Target, an EfeO-type cupredoxin-like domain-containing protein from Acidimicrobiales: MNHLQKPASMTEHRVTRRRALRLGAGAVVAAALAACGDNASTDGATAETEEPVEEFTIVAENLRWDVDRIVVPAGVEVTATIENRDRGVPHNLHIQSPDDPKTELEDGVVTQTLTFSIAEPGEYEYVCDAHLFMSGTIVAV

Starting minibinder: SSEARMRSLAEKIEETIREIAKIDPEAGRLAMEAFEGLMRYVESPGKSDEDKITQLKIFLADMRRELAEAKARAAAQ

Predicted structure:
């Protein structure tokens, strides 16, 4: 049994490798996500720094978030718009920061809003409470 | 064992995604991308086996729903 014939979908799904990189867990983005304040120095790994946003839209569709990393200012009120596009499937946004901000689980298709602030700079996971594998990182700077 | 149950669930999920892809290749591709996120969670050392099994069961139910929907769309054509 010789697996030289890697499935074309896996080769075509080098997107999977790119997605893993974007999910940031394993490589450069993970180093960026480990940033707590300035010394995480993910800027040293890449020169690219996202401008912090005080409002954003995040989409849950196909049991995935459309983004895996969002940069917000620490100590500033931020407004999230959460679009659940998965008809009949419950999603919410739950941010693992000290104030425990979250929306209710609601079946799609529905849009919710969440206003929150994160006092301390750092990296904070967000999840869907119904689908804990749907996650990403909010970076407060 | 929890490991055996998780493996069995993951195999059922993969089979269901393959069936989706036969009907709707794009839906199958999107399902596989979501499955990669699930497997990253399952492989995490900080999560309990009970939570991992629960997430695998939830995902399998979602894939079975997607397969039924793909079949319905194909039948309507």
């Amino acid at each position: 049994m010789n697996h030289l014939q890697k499935p074309a979908s896996m080769t075509e799904h080098r997107v999977t490798r790119r997605r893993a990189l974007r999910l940031g867990a394993g490589a450069v983005v993970a180093a960026a996500l480990a940033a707590c304040g300035d010394n995480a120095s993910t800027d040293g790994a890449t020169a690219e720094t996202e401008e912090p946003v005080e409002e954003f839209t995040i989409v849950a569709e196909n049991l995935r978030w459309d983004v895996d990393r969002i940069v917000v200012p620490a100590g500033v009120e931020v407004t999230a718009t959460i679009e659940n596009r998965d008809r009949g499937v419950p999603h919410n946004l739950h941010i693992q920061s000290p104030d425990d901000p979250k929306t209710e689980l609601e079946d799609g298709v529905v849009t919710q809003t969440l206003t929150f602030s994160i006092a301390e700079p750092g990296e904070y996971e967000y999840v869907c409470d119904a689908h804990l594998f749907m996650s990403g990182t909010i970076v407060a700077v | 064992s929890s490991e055996a149950r998780m493996r069995s669930l993951a195999e059922k999920i993969e089979e269901t995604i393959r069936e989706i892809a036969k009907i709707d290749p794009e839906a199958g591709r999107l399902a596989m991308e979501a499955f990669e996120g699930l497997m990253r969670y399952v492989e995490s050392p900080g999560k309990s086996d009970e939570d991992k099994i629960t997430q695998l069961k939830i995902f399998l139910a979602d894939m079975r729903r997607e397969l039924a929907e793909a079949k319905a769309r194909a039948a309507a054509q």

All structures and outcomes described here come from computational predictions, and no affinity was measured.

## Mutant 1

The starting design served as the reference, and the first mutant combined L38→F with D62→N. Binder L38, in helix 2, had packed against target F133, while D62, in helix 3, lay against target L63 and hydrogen-bonded to H131. The pair was expected to reduce affinity greatly. No reliable binding pose emerged, and this mutant alone could not show which substitution was responsible.

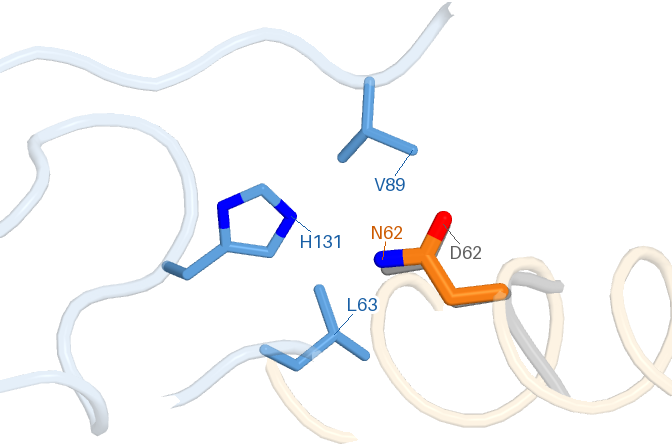
D62→N near target L63, V89 and H131, with the mutant overlaid on the reference pose (old side chain gray, new orange, target residues blue). Here and below, any dashes link polar atoms that lie close in one sampled model; only those that persist from model to model count as bonds in the text.

## Mutant 2

D62→N was next paired with R29→L, which replaced a helix 2 arginine that grazed target H13. Predicted affinity was essentially unchanged, and the reference was retained. In a shifted pose, L29 made no lasting contact, and binder N62 kept the packing on target L63 without the H131 hydrogen bond. That bond therefore seemed dispensable, making L38→F the likelier liability in mutant 1.

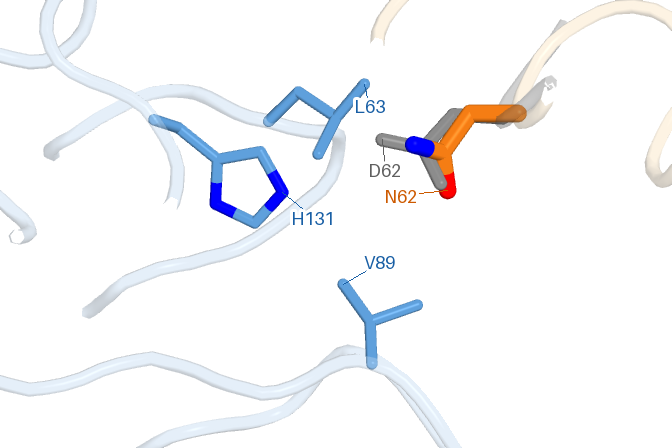
D62→N beside target L63, V89 and H131.

## Mutant 3

Y41→M replaced a helix 2 ring resting on target L132 and F133, and I58→F enlarged a helix 3 residue at the margin of target A130 and H131. A large reduction in affinity was expected. F58 packed on A130, but M41 only brushed F133. As the binder moved, its Q55 and R65 gained hydrogen bonds to the target backbone, while E33 and A34 stopped packing on target R64 and Q55 on F133. The new bonds apparently could not make up for the lost packing.

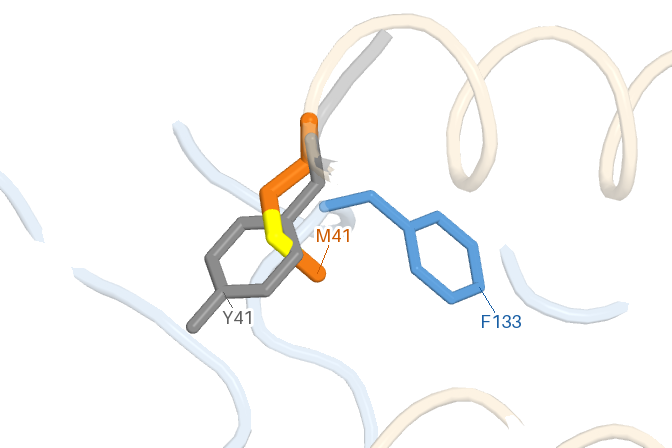
Y41→M near target F133, with the reference overlaid on the new pose.

## Mutant 4

L38→I altered the leucine against target F133, and R40→A shortened a helix 2 residue with no persistent target contact. Together they were expected to reduce affinity. I38 still met F133, but the pose shifted and binder A34 lost its packing on target L63. Isoleucine branches closer to the backbone than leucine and may have fitted less well, although a contribution from R40→A could not be excluded.

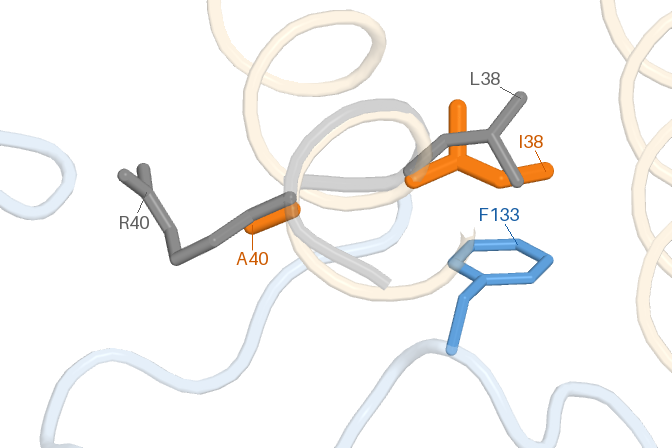
L38→I and R40→A with target F133, the reference overlaid on the new pose.

## Mutant 5

The single substitution A34→L enlarged a helix 2 residue nestled against target L63 and R64. It was expected to reduce affinity sharply, and no dependable pose was found. Alanine's methyl group probably filled the available space, so that leucine would hold the helix away from the target loop.

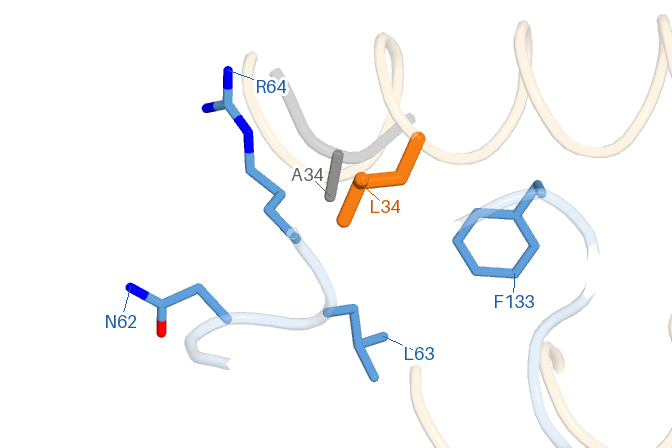
A34→L among target N62, L63, R64 and F133.

## Mutant 6

E33→D shortened a helix 2 side chain that both packed on target R64 and formed a salt bridge with it. F59→Y added a hydroxyl to the helix 3 ring lying against target L63 and F133. The expected result was a steep fall in affinity. In the shifted complex, D33 kept the salt bridge but lost the packing, and Y59 kept the same neighbors. Either the shorter reach or a polar hydroxyl in hydrophobic surroundings could have been costly.

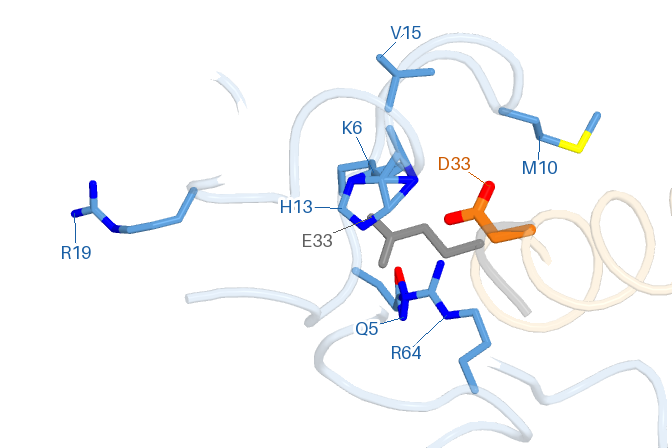
E33→D with target R64 and nearby residues, including H13, V15 and R19.

## Mutant 7

Q55→W and M63→R both lay in helix 3. Q55 had packed against target H131, L132 and F133 and hydrogen-bonded to the L132 backbone, whereas binder M63 only skirted target L63. These substitutions were expected to reduce affinity severely. The binder adopted a different pose, with W55 just reaching target V89 and R63 making no stable contact. The bulky indole may have been unable to occupy the glutamine's site.

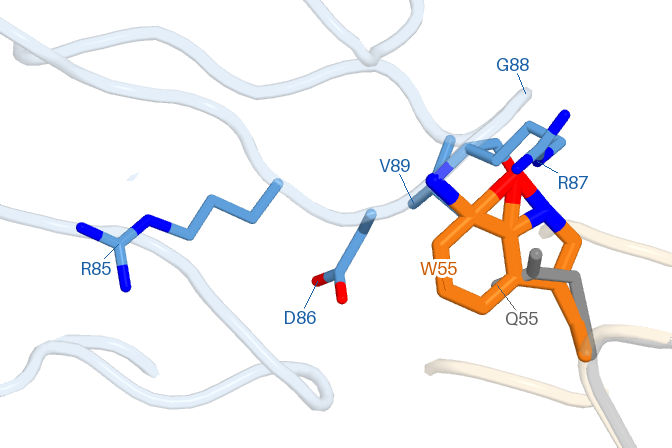
Q55→W near target R85 through V89, with the reference overlaid on the new pose.

## Mutant 8

F59→G removed the ring that packed on target L63 and F133. On its own, this was expected to reduce affinity greatly. The pose shifted, and G59 had no sustained contact with the target. The loss probably reflected an unfilled hydrophobic space, perhaps compounded by glycine's tendency to destabilize helices.

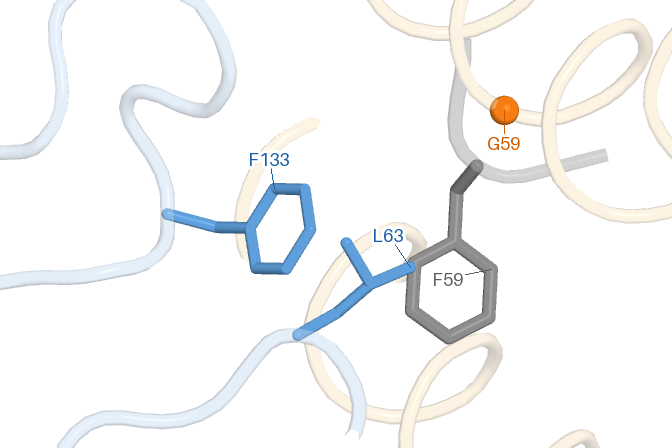
F59→G opposite target L63 and F133.

## Mutant 9

E33→D, at the salt bridge to target R64, was combined with Y41→H, at the contact with target L132 and F133. Affinity was expected to drop substantially, and the complex could not be modelled with confidence. Histidine's smaller, more polar ring may have suited those hydrophobic residues poorly, but its effect was inseparable from that of the aspartate.

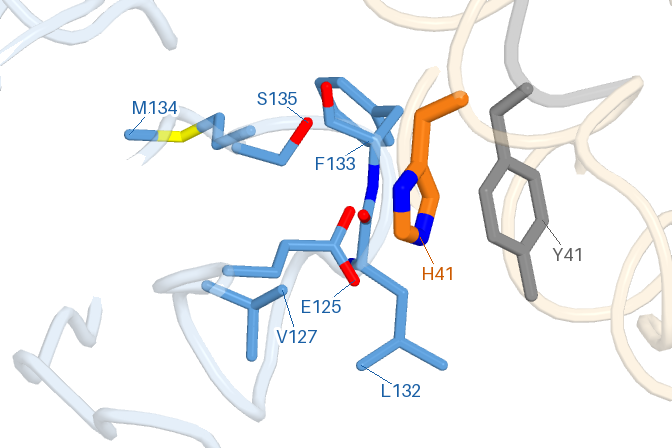
Y41→H near target residues including L132, F133 and M134, with the mutant overlaid on the reference pose.

## Mutant 10

A34→Y placed an aromatic ring where alanine had met target L63 and R64. This too was expected to reduce affinity markedly, and it yielded no credible pose. With both leucine and tyrosine disfavored as single substitutions, lack of room was the simplest explanation.

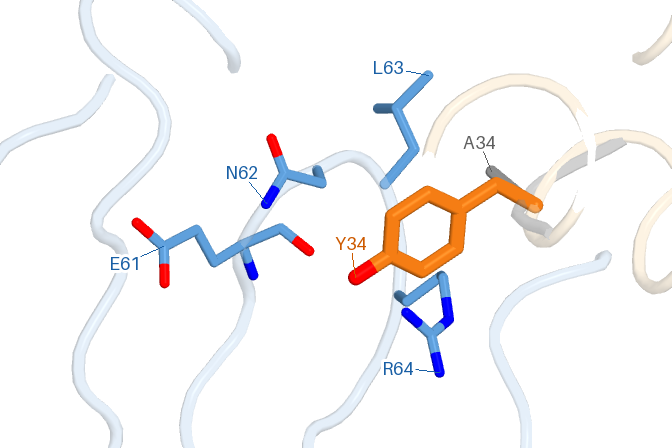
A34→Y against target E61, N62, L63 and R64, with the mutant overlaid on the reference pose.

## Mutant 11

L38→M and I58→L exchanged hydrophobic residues, the first packed on target F133 and the second lightly touching A130 and H131. A large loss of affinity was predicted. M38 remained on F133 and L58 grazed A130, but the binder shifted, so that its A34 no longer packed on target L63, nor its Q55 on F133. Side-chain shape, beyond hydrophobicity alone, appeared to matter at one or both positions.

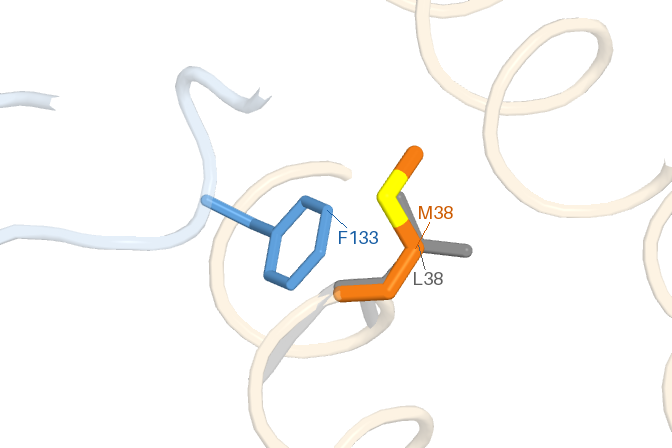
L38→M beside target F133, with the reference overlaid on the new pose.

## Mutant 12

E33→D, facing target R64, was joined by Q55→E, which put a charge on the residue lying along target H131, L132 and F133. The combination was expected to reduce affinity considerably. After a shift in pose, D33 retained both packing and salt bridge. E55 still packed on L132 and bonded to its backbone, but no longer packed on H131 or F133. The cost of partly burying a carboxylate may have contributed.

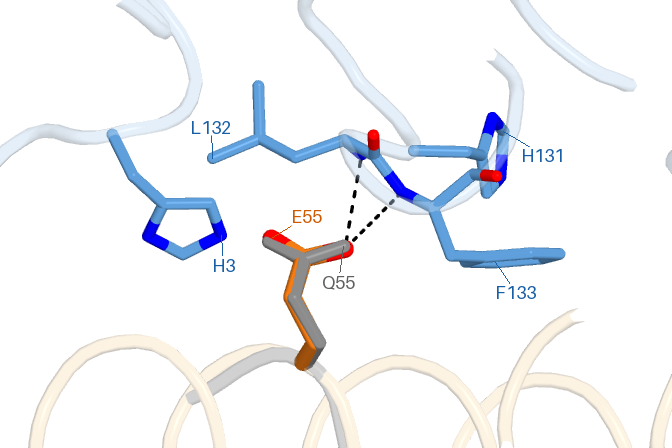
Q55→E with target H3, H131, L132 and F133, the reference overlaid on the new pose.

## Mutant 13

E36→G removed a helix 2 side chain that had no regular contact with the target. Little change in affinity was expected, and the substitution was not kept. The pose shifted, but G36 likewise stayed clear of the target, consistent with a position outside the binding surface.

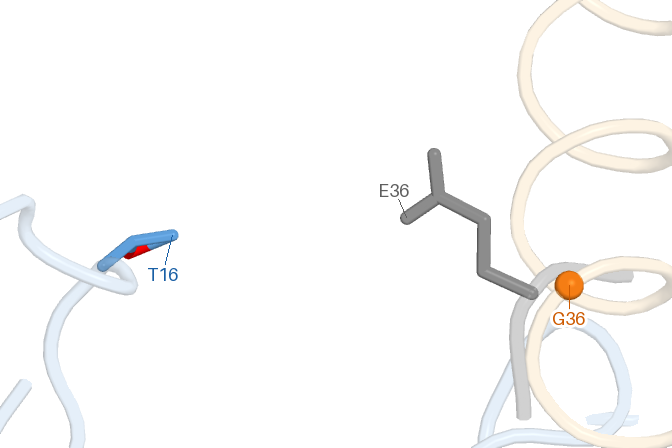
E36→G with target T16.

## Mutant 14

E33→L replaced the salt-bridge partner of target R64, and Y41→F removed the hydroxyl from the ring on target L132 and F133. This pair was expected to enhance affinity, and the mutant became the new reference. In an adjusted pose, L33 packed on R64 and F41 kept the tyrosine's contacts. Leucine can lie along the aliphatic stem of arginine, and phenylalanine suits a nonpolar patch, so either might have helped. The salt bridge was evidently not required.

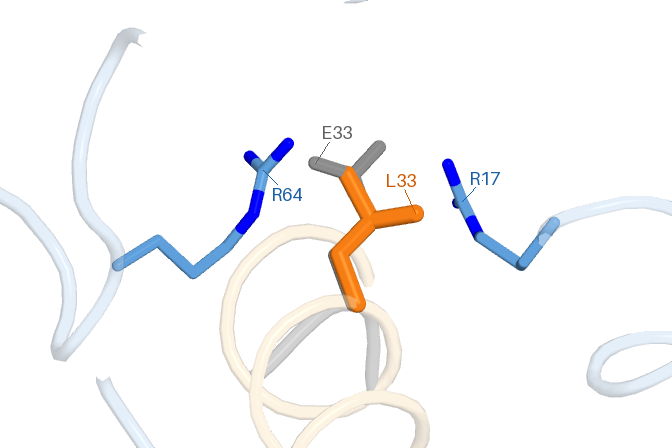
E33→L near target R17 and R64, with the previous reference overlaid on the new pose.

## Mutant 15

On the background of L33 and F41, Q55→G removed the side chain spanning target H131 to F133, and M63→F enlarged the binder residue at the fringe of target L63. These changes were expected to reduce affinity drastically. No convincing pose remained. Loss of the glutamine's packing and hydrogen bond was a plausible cause, though crowding by F63 was also possible.

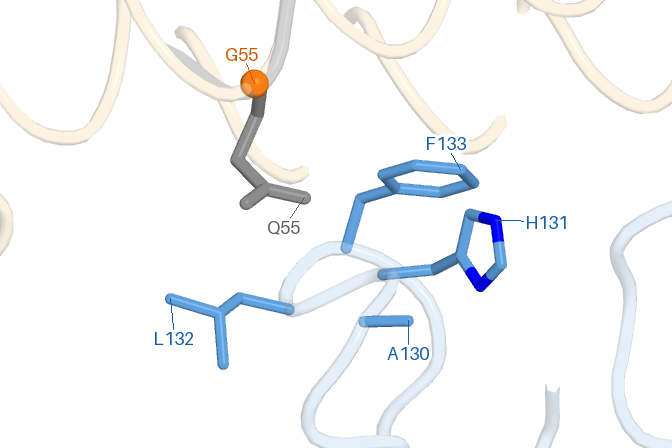
Q55→G opposite target A130 through F133, with the mutant overlaid on the reference pose.

## Mutant 16

L30→N made a polar residue of the helix 2 leucine that packed on target N62. Affinity was expected to stay about the same, so the reference kept its leucine. N30 preserved the contact, and in the shifted pose binder K47, in a loop, formed a salt bridge with target E125. Position 30, facing a polar residue, seemed not to need a hydrophobic side chain.

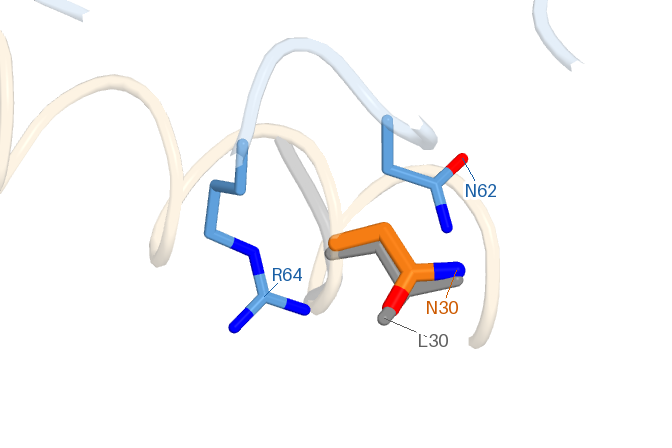
L30→N near target N62 and R64, with the reference overlaid on the new pose.

## Mutant 17

F59→P replaced the ring against target L63 and F133, while D62→F replaced the aspartate that contacted L63 and H131. The two were expected to reduce affinity greatly, and no trustworthy pose was obtained. Proline removed the aromatic contact and probably distorted helix 3, so little could be concluded about F62.

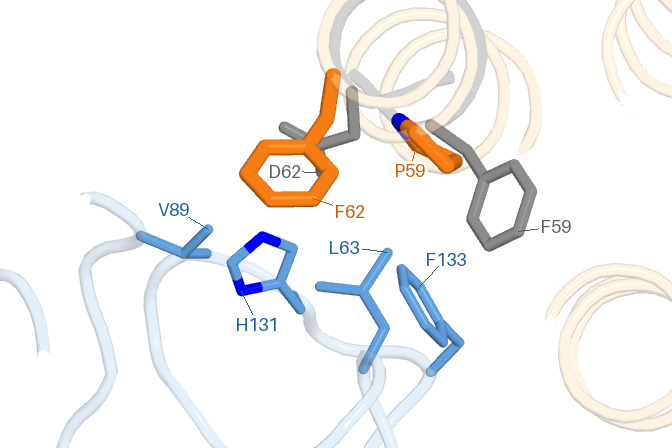
F59→P and D62→F near target L63, V89, H131 and F133, with the mutant overlaid on the reference pose.

## Mutant 18

D62→H alone changed the residue that packed on target L63 and hydrogen-bonded to H131. It was expected to enhance affinity and was carried into the reference. H62 packed on L63 without the hydrogen bond, and the pose shifted to bring binder K47 into a salt bridge with target E125. That bridge had appeared in mutant 16 without a net benefit, and asparagine had brought no gain in mutant 2. The imidazole ring may therefore have fitted L63 better, although the contacts did not settle the matter.

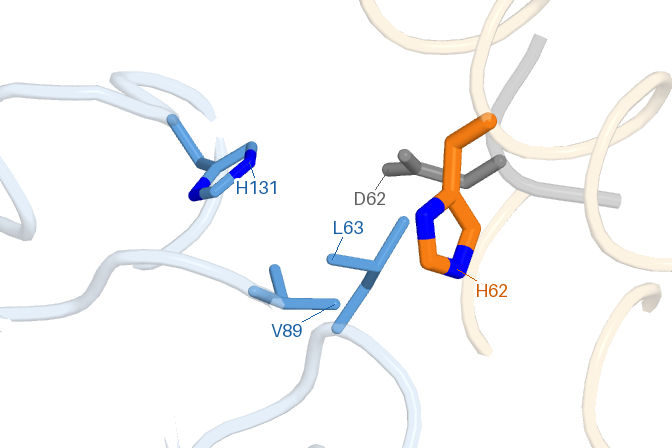
D62→H beside target L63, V89 and H131.

## Mutant 19

With H62 in place, L38→F enlarged the residue on target F133, and Q55→R lengthened and charged the one against target H131, L132 and F133. A major reduction in affinity was expected. The prediction gave no well-defined pose. Both substitutions added bulk near F133, and either could have obstructed close approach.

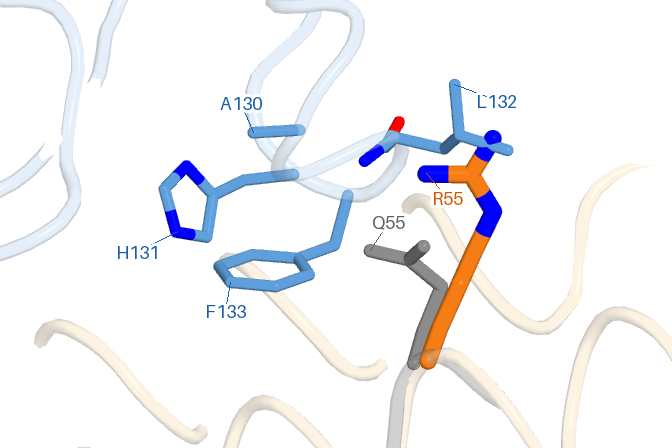
Q55→R near target A130 through F133, with the mutant overlaid on the reference pose.

## The resulting design

The best design was mutant 18, carrying E33→L, Y41→F and D62→H: SSEARMRSLAEKIEETIREIAKIDPEAGRLAMLAFEGLMRFVESPGKSDEDKITQLKIFLAHMRRELAEAKARAAAQ

Its interface was confidently modelled, and it was expected to have higher affinity than the starting design.

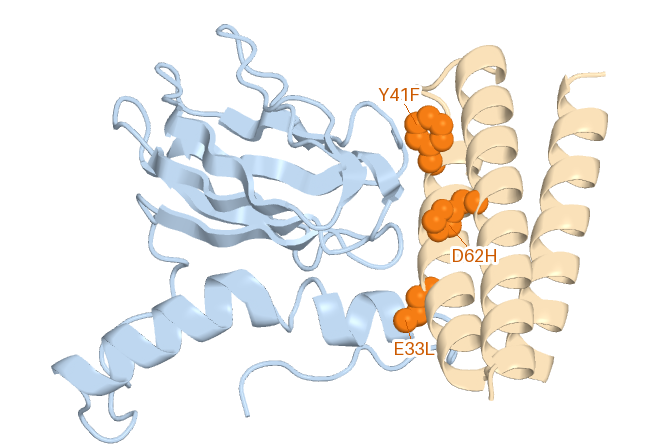
The whole final complex, with the target pale blue, the binder pale orange and the side chains that differ from the start shown as orange spheres.

The predictions favored close, largely nonpolar packing of binder helices 2 and 3 against two target loops, N62 to R64 and H131 to F133. Single substitutions gave the firmest guidance: a small alanine at binder position 34 against target L63 and R64, phenylalanine at 59 against L63 and F133, and histidine rather than aspartate at 62. Paired substitutions favored leucine at 33 along target R64, leucine at 38 on F133, phenylalanine at 41 on L132 and F133, and glutamine at 55, where it could both pack and bond to the L132 backbone.

Binder positions 30 and 36 tolerated the changes tried, and keeping polar bonds did not ensure high predicted affinity. The predictions argued against bulk at 34 and loss of the ring at 59. They also disfavored every mutant with aspartate at 33, methionine or histidine at 41, or a replacement at 38, 55 or 58, although none of these substitutions was tested alone.